Editing an antibody against ornithine cyclodeaminase

The target, ornithine cyclodeaminase or one domain of it: MKRHATAHWSGNLADGTGSLTTQSGALSDHAYSFKARFEDESGTSGTNPEELLAAAHAGCFTMQLSHLLAENGTPATDLDTKCIVSVEPKDGGGFEITRSALTLTAVVEGIEQDDFDAIADKAKNGCPMSVALGAIDITLGTQLQ

The starting antibody Fv: VH: QVQLQESGPGLVAPSQSLSITCTVSGFSLTGSLMNWVRQPPGKGLEWLGMIYTKEIISYNSALKSRLSISKDNSKSQVFLKMNSLHTDDTARYYCARVLSRGRIYWGQGTTLTVSS VL: DIVLTQSPASLSASVGETVTITCRASGNIDDDLAWYQQKQGKSPQLLVYYADELGDGVPSRFSGSGSGTQYSLKINSLQPDDFGSYYCQHEDLFSLTFGGGTKLEIK

Computed backbone of the complex, before any changes:
Amino acid sequence: MKRHATAHWSGNLADGTGSLTTQSGALSDHAYSFKARFEDESGTSGTNPEELLAAAHAGCFTMQLSHLLAENGTPATDLDTKCIVSVEPKDGGGFEITRSALTLTAVVEGIEQDDFDAIADKAKNGCPMSVALGAIDITLGTQLQ
Amino acid sequence: QVQLQESGPGLVAPSQSLSITCTVSGFSLTGSLMNWVRQPPGKGLEWLGMIYTKEIISYNSALKSRLSISKDNSKSQVFLKMNSLHTDDTARYYCARVLSRGRIYWGQGTTLTVSS
Amino acid sequence: DIVLTQSPASLSASVGETVTITCRASGNIDDDLAWYQQKQGKSPQLLVYYADELGDGVPSRFSGSGSGTQYSLKINSLQPDDFGSYYCQHEDLFSLTFGGGTKLEIK
Repeated sequence: MKRHATAHWSGNLADGTGSLTTQSGALSDHAYSFKARFEDESGTSGTNPEELLAAAHAGCFTMQLSHLLAENGTPATDLDTKCIVSVEPKDGGGFEITRSALTLTAVVEGIEQDDFDAIADKAKNGCPMSVALGAIDITLGTQLQ
Repeated sequence: QVQLQESGPGLVAPSQSLSITCTVSGFSLTGSLMNWVRQPPGKGLEWLGMIYTKEIISYNSALKSRLSISKDNSKSQVFLKMNSLHTDDTARYYCARVLSRGRIYWGQGTTLTVSS
Repeated sequence: DIVLTQSPASLSASVGETVTITCRASGNIDDDLAWYQQKQGKSPQLLVYYADELGDGVPSRFSGSGSGTQYSLKINSLQPDDFGSYYCQHEDLFSLTFGGGTKLEIK
């Protein structure tokens, strides 16, 4: 199975603007810029590669966790995952992604805390996005309600 | 070996301007995030600003009207200028290269005294 | 802009004691907080990054903790070499914020 996306860009890095389009149309000529990516700490001025990666990781992890909890006989009622991707300066110049930090709040009836923790850790380590991101720090914090 | 060395005037009268140069070696200044930080005697650290490219420069908002940061990649030099000096600007001035995982390469710092 | 409020501003303690320094952020910083030690006449040295990860070569008697807006640095079994100033620091990619500092002095 293949999935694609396209990017268009006009201008220099600092003052230019771009757009992103995904195959599904989830993004359609959706704006992004260096200023929105690196100069707006609120992160609300447009999209950026880091938040798209965070969405992909959060989504991938949550689907994997849902599957593993069902296999355990304790399907989830609710899973809420936040992912924070960190971009930092690197030794050779430019930037690198250094961390993807997952925070999970879960409603899972009938599960013991120790079993939940083991299953959540298995999902973190085993989801395809975590495997693809194997060169960076991946962390998971959980709250079982 | 990464090195950062600040040089500046040492002593300046009030109302005049400060110019400090940071000369770096052991890494490419192109693509590096370079920062200026000062520390008044016996007081805490105060971030002044940073430069990534000639177009991407950030300043401490409280000092922005008096500050100018620039660089020359071919000379491996970063420059700090500060106008309208006060005695309160007396401090040790550092240049610093910021990297990942909390790593900061500091220069030795250069002391500025603002005095009549 | 994020403001870091560090407390206490100064602290006296004896060798062998355990101390805790706190840092409060004006908004959620998602564990993007570092702790630095500065000895008189020297540049700051990294202790902790990402709120709770020890820097390379940092003794395990140092530990960081916290989340959201509330962070702490704990120093177990103070050694003579631990006296100096401590700063918390938050980094956005193009800006730095430092706490006001904590001066740790020998009692």

The site spans target strands carrying Lys82, Ile84, Ser86 to Lys90, Phe95 and Arg99, helical residues Phe34, Phe38 and Glu39, and loops bearing Ala14, Glu41 and Asp91. Antibody residues are marked heavy-chain or light-chain and numbered sequentially along each chain. All structures and outcomes here are computed, and none has been measured.

Q: Light-chain Tyr50 hydrogen-bonds to target Glu88 and Thr98 and rests against Glu88 and Arg99. Would Tyr50 to Met hurt binding?

A: Yes, it's predicted to hurt, and the starting design remains the running best. The variant cannot be placed reliably. A flexible chain probably substitutes poorly for a flat ring.

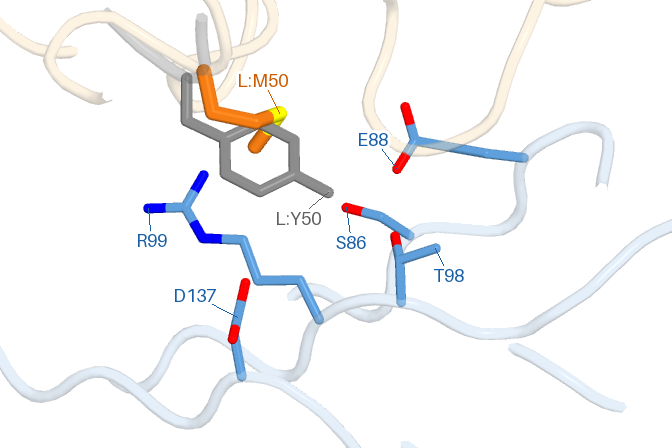
Light-chain Tyr50 to Met, overlaid on the earlier pose near Glu88, Thr98 and Arg99, with the old side chain gray, the new one orange and target residues blue. In every panel, a dashed line is a polar contact in that particular model; a bond that most other predictions lack is treated as absent in the text.

Q: Heavy-chain Val98 only grazes target Pro89. Suppose Val98 to Pro were introduced. What would happen to binding?

A: It would likely improve, and this becomes the running best. The proline also just grazes the target, while neighboring heavy-chain Arg97 gains a hydrogen bond to the backbone of target Lys90. The effect may be indirect, through loop shape.

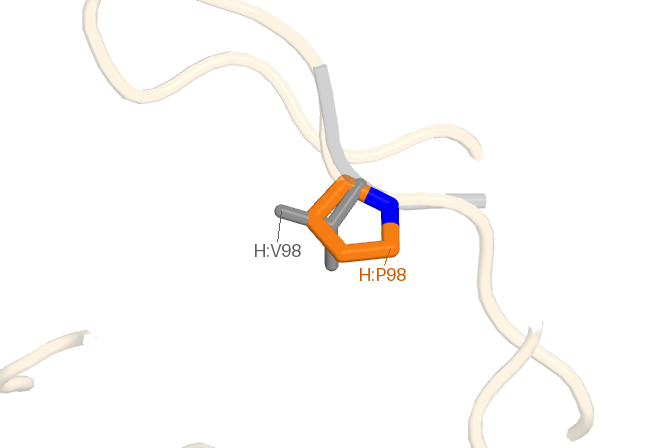
Heavy-chain Val98 to Pro, with no target residue close enough to draw.

Q: Heavy-chain Ser100 lies against target Glu88 and shares a backbone hydrogen bond with Pro89. Does Ser100 to Pro make the antibody stick better?

A: No, predicted binding is far worse, with no dependable pose. Proline lacks the amide hydrogen for that bond and may crowd a close-fitting spot.

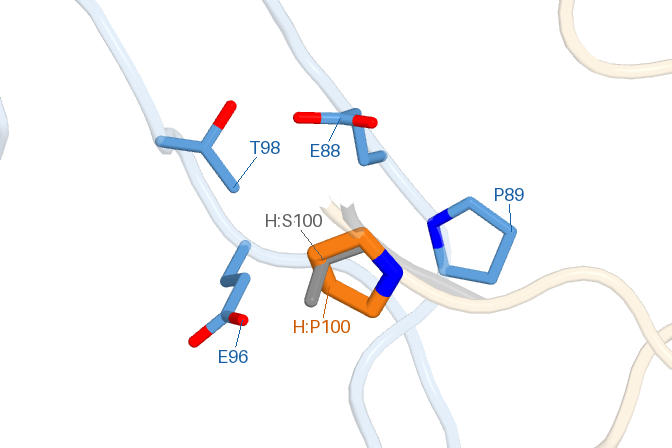
Heavy-chain Ser100 to Pro beside target Glu88 and Pro89.

Q: Heavy-chain Arg101 hydrogen-bonds through its backbone to target Glu88. Does Arg101 to His weaken or strengthen binding?

A: Neither; predicted binding is steady, and the arginine stays. Histidine keeps the backbone bond and adds one to target Asp137, while heavy-chain Arg97 loses its bond to target Lys90. These changes may offset each other.

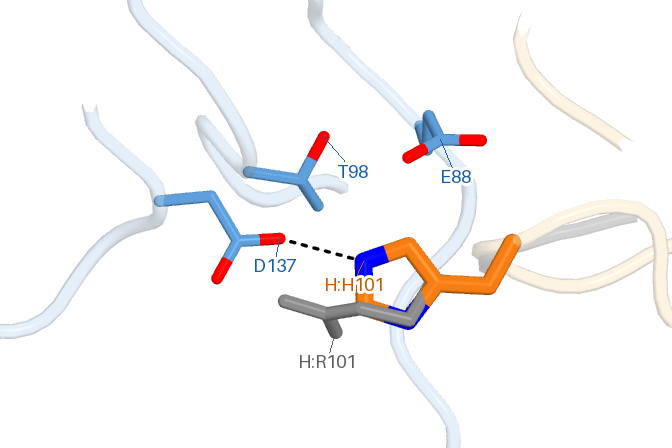
Heavy-chain Arg101 to His near target Glu88 and Asp137.

Q: Heavy-chain Glu55 touches target Ala14, heavy-chain Arg97 bonds to the backbone of target Lys90 and Asp91, and light-chain Asn28 brushes target Lys82. Do Glu55 to Gln, Arg97 to Thr and Asn28 to Ser together improve recognition?

A: No, predicted recognition worsens sharply, and the pose is uncertain. Losing arginine's reach is a plausible cause, but no edit is tested alone.

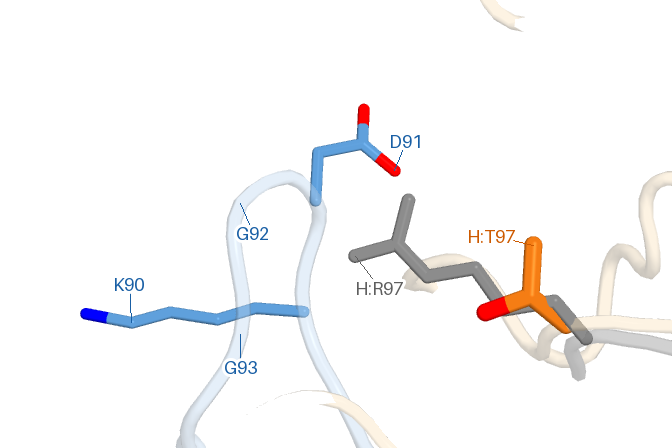
Heavy-chain Arg97 to Thr near target Lys90 and Asp91.

Q: In the heavy chain, Tyr52 contacts target Phe95, Glu55 meets target Ala14, and Pro98 skims target Pro89. Would Tyr52 to Trp, Glu55 to Arg and Pro98 to Leu hurt binding?

A: Yes, they are predicted to hurt badly, leaving no trustworthy pose. All three add bulk, so crowding is possible, though the blame cannot be divided.

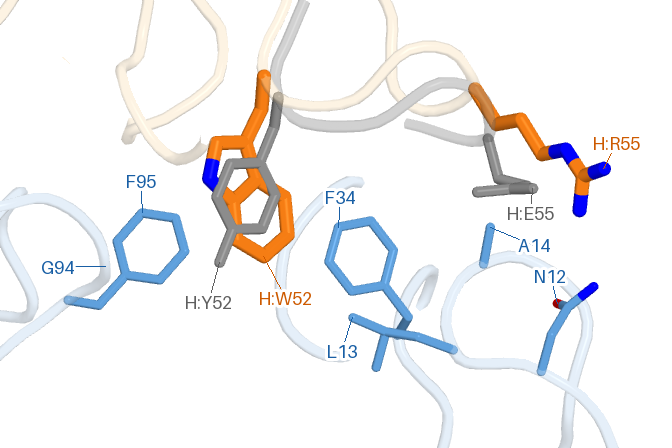
Heavy-chain Tyr52 to Trp and Glu55 to Arg near target Ala14, Phe34 and Phe95.

Q: Heavy-chain Glu55 touches target Ala14, heavy-chain Leu99 touches target Asp91, and light-chain Tyr50 bonds to target Glu88 and Thr98. Suppose Glu55 to Trp, Leu99 to Trp and Tyr50 to Asp were introduced. What would happen?

A: Binding would probably weaken greatly, and no clear pose emerges. Aspartate trades a ring for a negative charge near target Glu88, but either tryptophan could also be responsible.

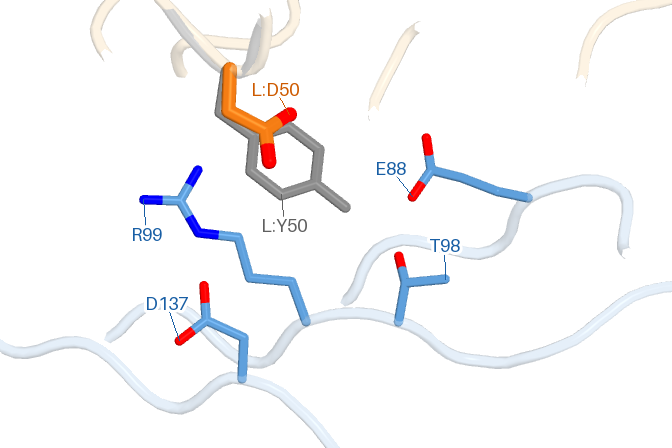
Light-chain Tyr50 to Asp, overlaid on the earlier pose near target Glu88 and Arg99.

Q: Light-chain Tyr50 still lies across target Glu88 and Arg99. Does Tyr50 to Val alone make the antibody stick better?

A: No, predicted binding is far worse, and the placement is unreliable. Like methionine, valine is hydrophobic but not aromatic, so greasiness alone seems insufficient.

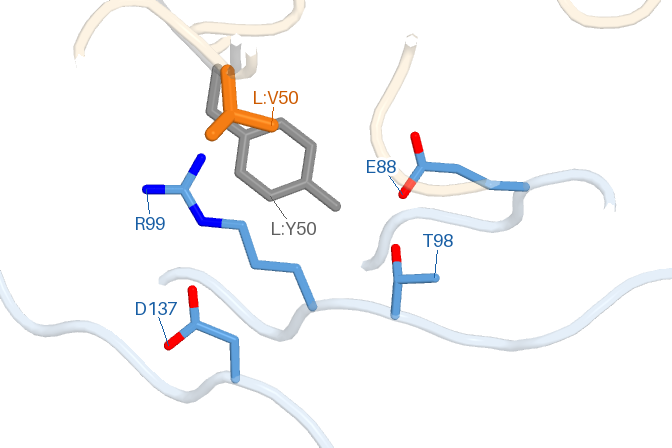
Light-chain Tyr50 to Val, overlaid on the earlier pose near target Glu88 and Arg99.

Q: Heavy-chain Tyr52 meets target Phe95, heavy-chain Ser100 meets target Glu88 and Pro89, and light-chain Glu91 sits near the like-charged target Glu88. Do Tyr52 to Asn, Ser100 to Pro and Glu91 to Leu weaken or strengthen binding?

A: They weaken it severely in the prediction, with no settled pose. The proline is very costly by itself, so we learn little about its companions.

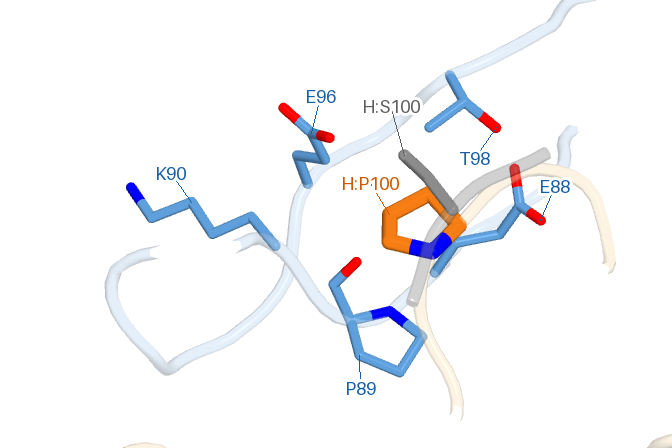
Heavy-chain Ser100 to Pro, overlaid on the earlier pose near target Glu88 and Pro89.

Q: Heavy-chain Leu33 nestles against target Pro89 and Phe95. Does Leu33 to Phe confer improved recognition?

A: Yes, predicted recognition improves, giving a new running best. The ring keeps both contacts and reaches target Gly94, although light-chain Phe94 loses touch with target Phe95. A broader nonpolar face probably fills this patch better.

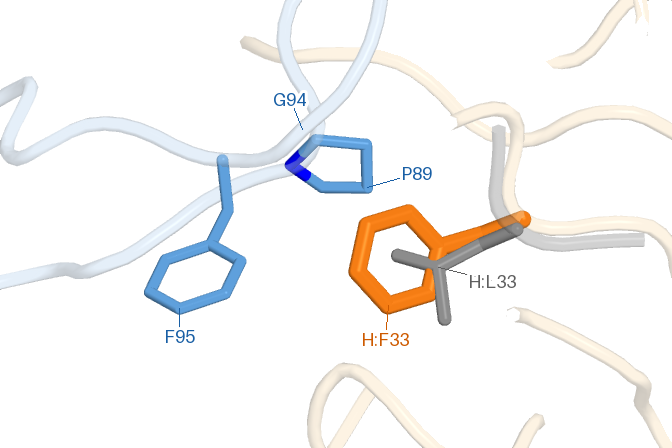
Heavy-chain Leu33 to Phe beside target Pro89, Gly94 and Phe95.

Q: Heavy-chain Phe33 now covers target Pro89, Gly94 and Phe95. Would Phe33 to Tyr hurt binding?

A: Yes, it's predicted to hurt a great deal, and no convincing pose is found. The only addition is a hydroxyl, which may lack room or a hydrogen-bond partner here.

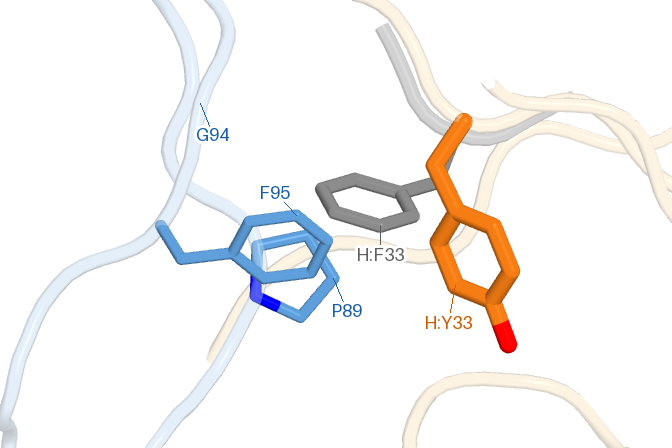
Heavy-chain Phe33 to Tyr beside target Pro89, Gly94 and Phe95.

Q: Heavy-chain Ser100 sits against target Glu88. Suppose Ser100 to Asp were introduced. What would happen to binding?

A: It would probably weaken drastically, and the pose is left in doubt. The two acids likely repel. Taken with the proline result, this suggests a need for something small and neutral with an ordinary backbone.

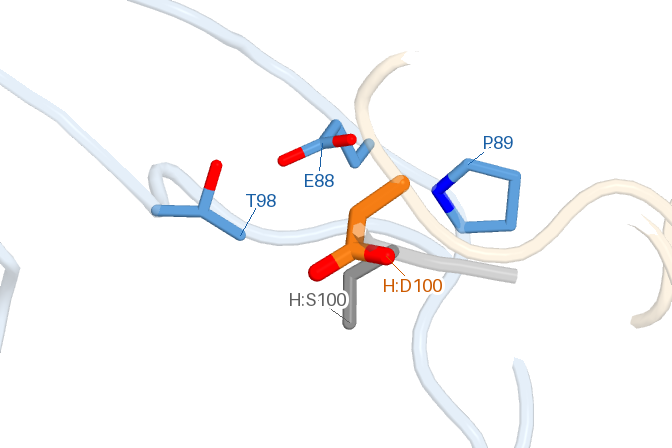
Heavy-chain Ser100 to Asp, overlaid on the earlier pose near target Glu88 and Pro89.

Q: In the light chain, Tyr50 bonds to target Glu88 and Thr98, Asp92 abuts the like-charged target Glu41, and Phe94 touches target Phe34 and Phe38. Do Tyr50 to Phe, Asp92 to Asn and Phe94 to Ile make the antibody stick better?

A: Yes, they improve predicted binding, and all three enter the running best. Light-chain Phe50 gives up the hydrogen bonds but lies against target Ser86, Glu88 and Arg99, suggesting that the ring matters more than the hydroxyl. Light-chain Asn92 hydrogen-bonds to target Glu41, plausibly relieving repulsion, and light-chain Ile94 contacts target Phe38 and Glu39.

Elsewhere, light-chain Glu53 gains a salt bridge to target Arg99, heavy-chain Ile56 reaches target Leu13, and heavy-chain Arg101 loses a salt bridge to target Asp137. No single edit can claim the gain.

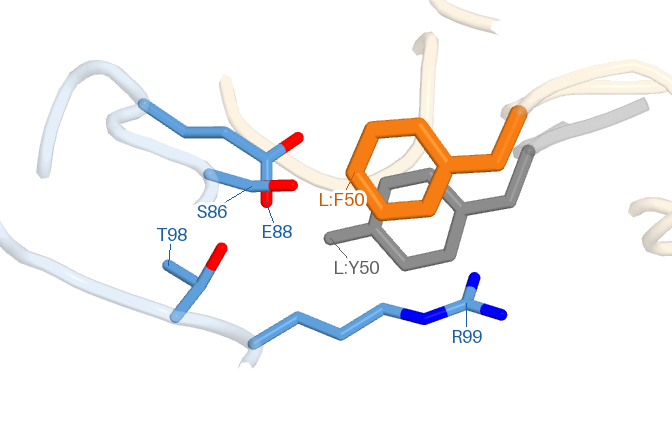
Light-chain Tyr50 to Phe near target Ser86, Glu88, Thr98 and Arg99.

Q: Heavy-chain Pro98 makes only glancing contact with target Pro89. Does Pro98 to Arg weaken or strengthen binding?

A: Neither; the prediction is steady, and proline stays. Arginine hardly meets the target either. Light-chain Ile2 gains contact with target Glu41, while heavy-chain Arg97 loses its bond to target Lys90 and light-chain Leu93 leaves target Val87. So neither proline nor the Lys90 bond seems essential now.

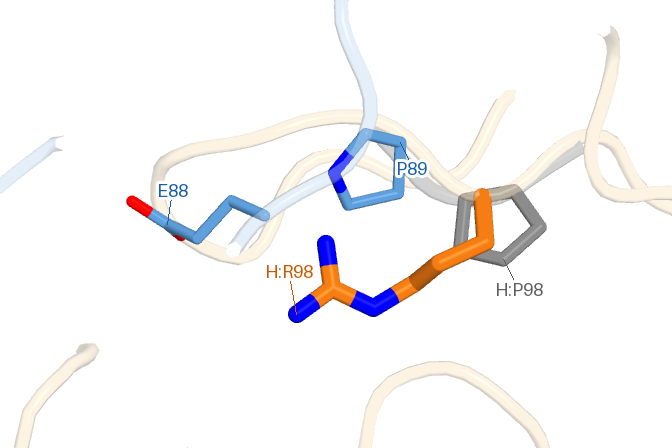
Heavy-chain Pro98 to Arg near target Glu88 and Pro89.

Q: Light-chain Asp30 forms a salt bridge with target Lys82 and touches Ile84. Does Asp30 to Gly confer improved recognition?

A: No, predicted recognition worsens, so aspartate stays. Glycine makes no lasting contact, and losing the charge pair and packing is the likely cost.

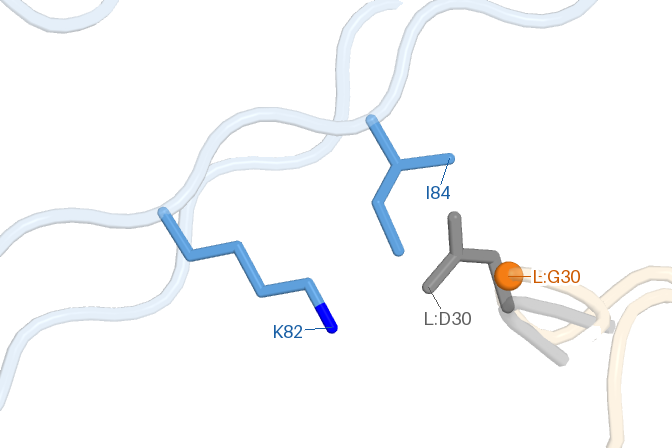
Light-chain Asp30 to Gly near target Lys82 and Ile84.

Q: Light-chain Glu91 now has no persistent contact with the target. Would Glu91 to Arg hurt binding?

A: No, it is predicted to help, and this becomes the running best. Arginine has no persistent contact either, and light-chain Ile2 picks up target Glu41. Contacts don't explain the gain, though a positive charge may suit nearby target Glu88.

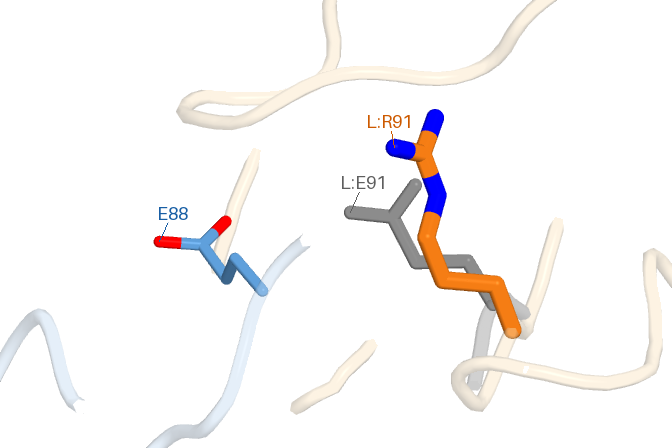
Light-chain Glu91 to Arg near target Glu88.

That variant is the overall best: VH: QVQLQESGPGLVAPSQSLSITCTVSGFSLTGSFMNWVRQPPGKGLEWLGMIYTKEIISYNSALKSRLSISKDNSKSQVFLKMNSLHTDDTARYYCARPLSRGRIYWGQGTTLTVSS VL: DIVLTQSPASLSASVGETVTITCRASGNIDDDLAWYQQKQGKSPQLLVYFADELGDGVPSRFSGSGSGTQYSLKINSLQPDDFGSYYCQHRNLISLTFGGGTKLEIK

It carries heavy-chain Leu33 to Phe and Val98 to Pro, plus light-chain Tyr50 to Phe, Glu91 to Arg, Asp92 to Asn and Phe94 to Ile. Its predicted binding is far better than the starting design's, with moderate confidence in the modelled interface.

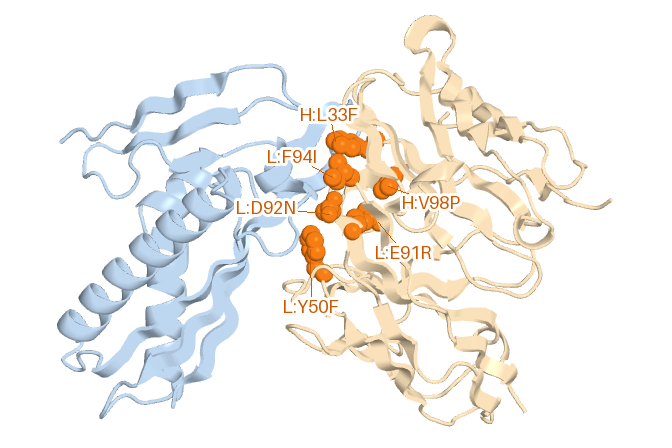
The final complex, with the target pale blue, the antibody pale orange and the changed side chains as orange spheres.

What does this target want? The predictions favor nonpolar cover for its Phe34, Phe38, Pro89 and Phe95, supplied by heavy-chain Phe33 and Ile56 and light-chain Leu93 and Ile94. They also favor an aromatic ring at light-chain position 50, across target Glu88 and Arg99.

Around that core, the favored design matches charges: light-chain Asp30 with target Lys82, light-chain Glu53 with target Arg99, and heavy-chain Arg103 with target Asp91, whose backbone also bonds to heavy-chain Arg97. Near target Glu41 and Glu88, it uses neutral or positive residues, namely light-chain Asn92 and Arg91 and heavy-chain Ser100.

The predictions argue against tyrosine at heavy-chain 33, proline or aspartate at heavy-chain 100, removing the ring at light-chain 50, and stripping the side chain from light-chain 30.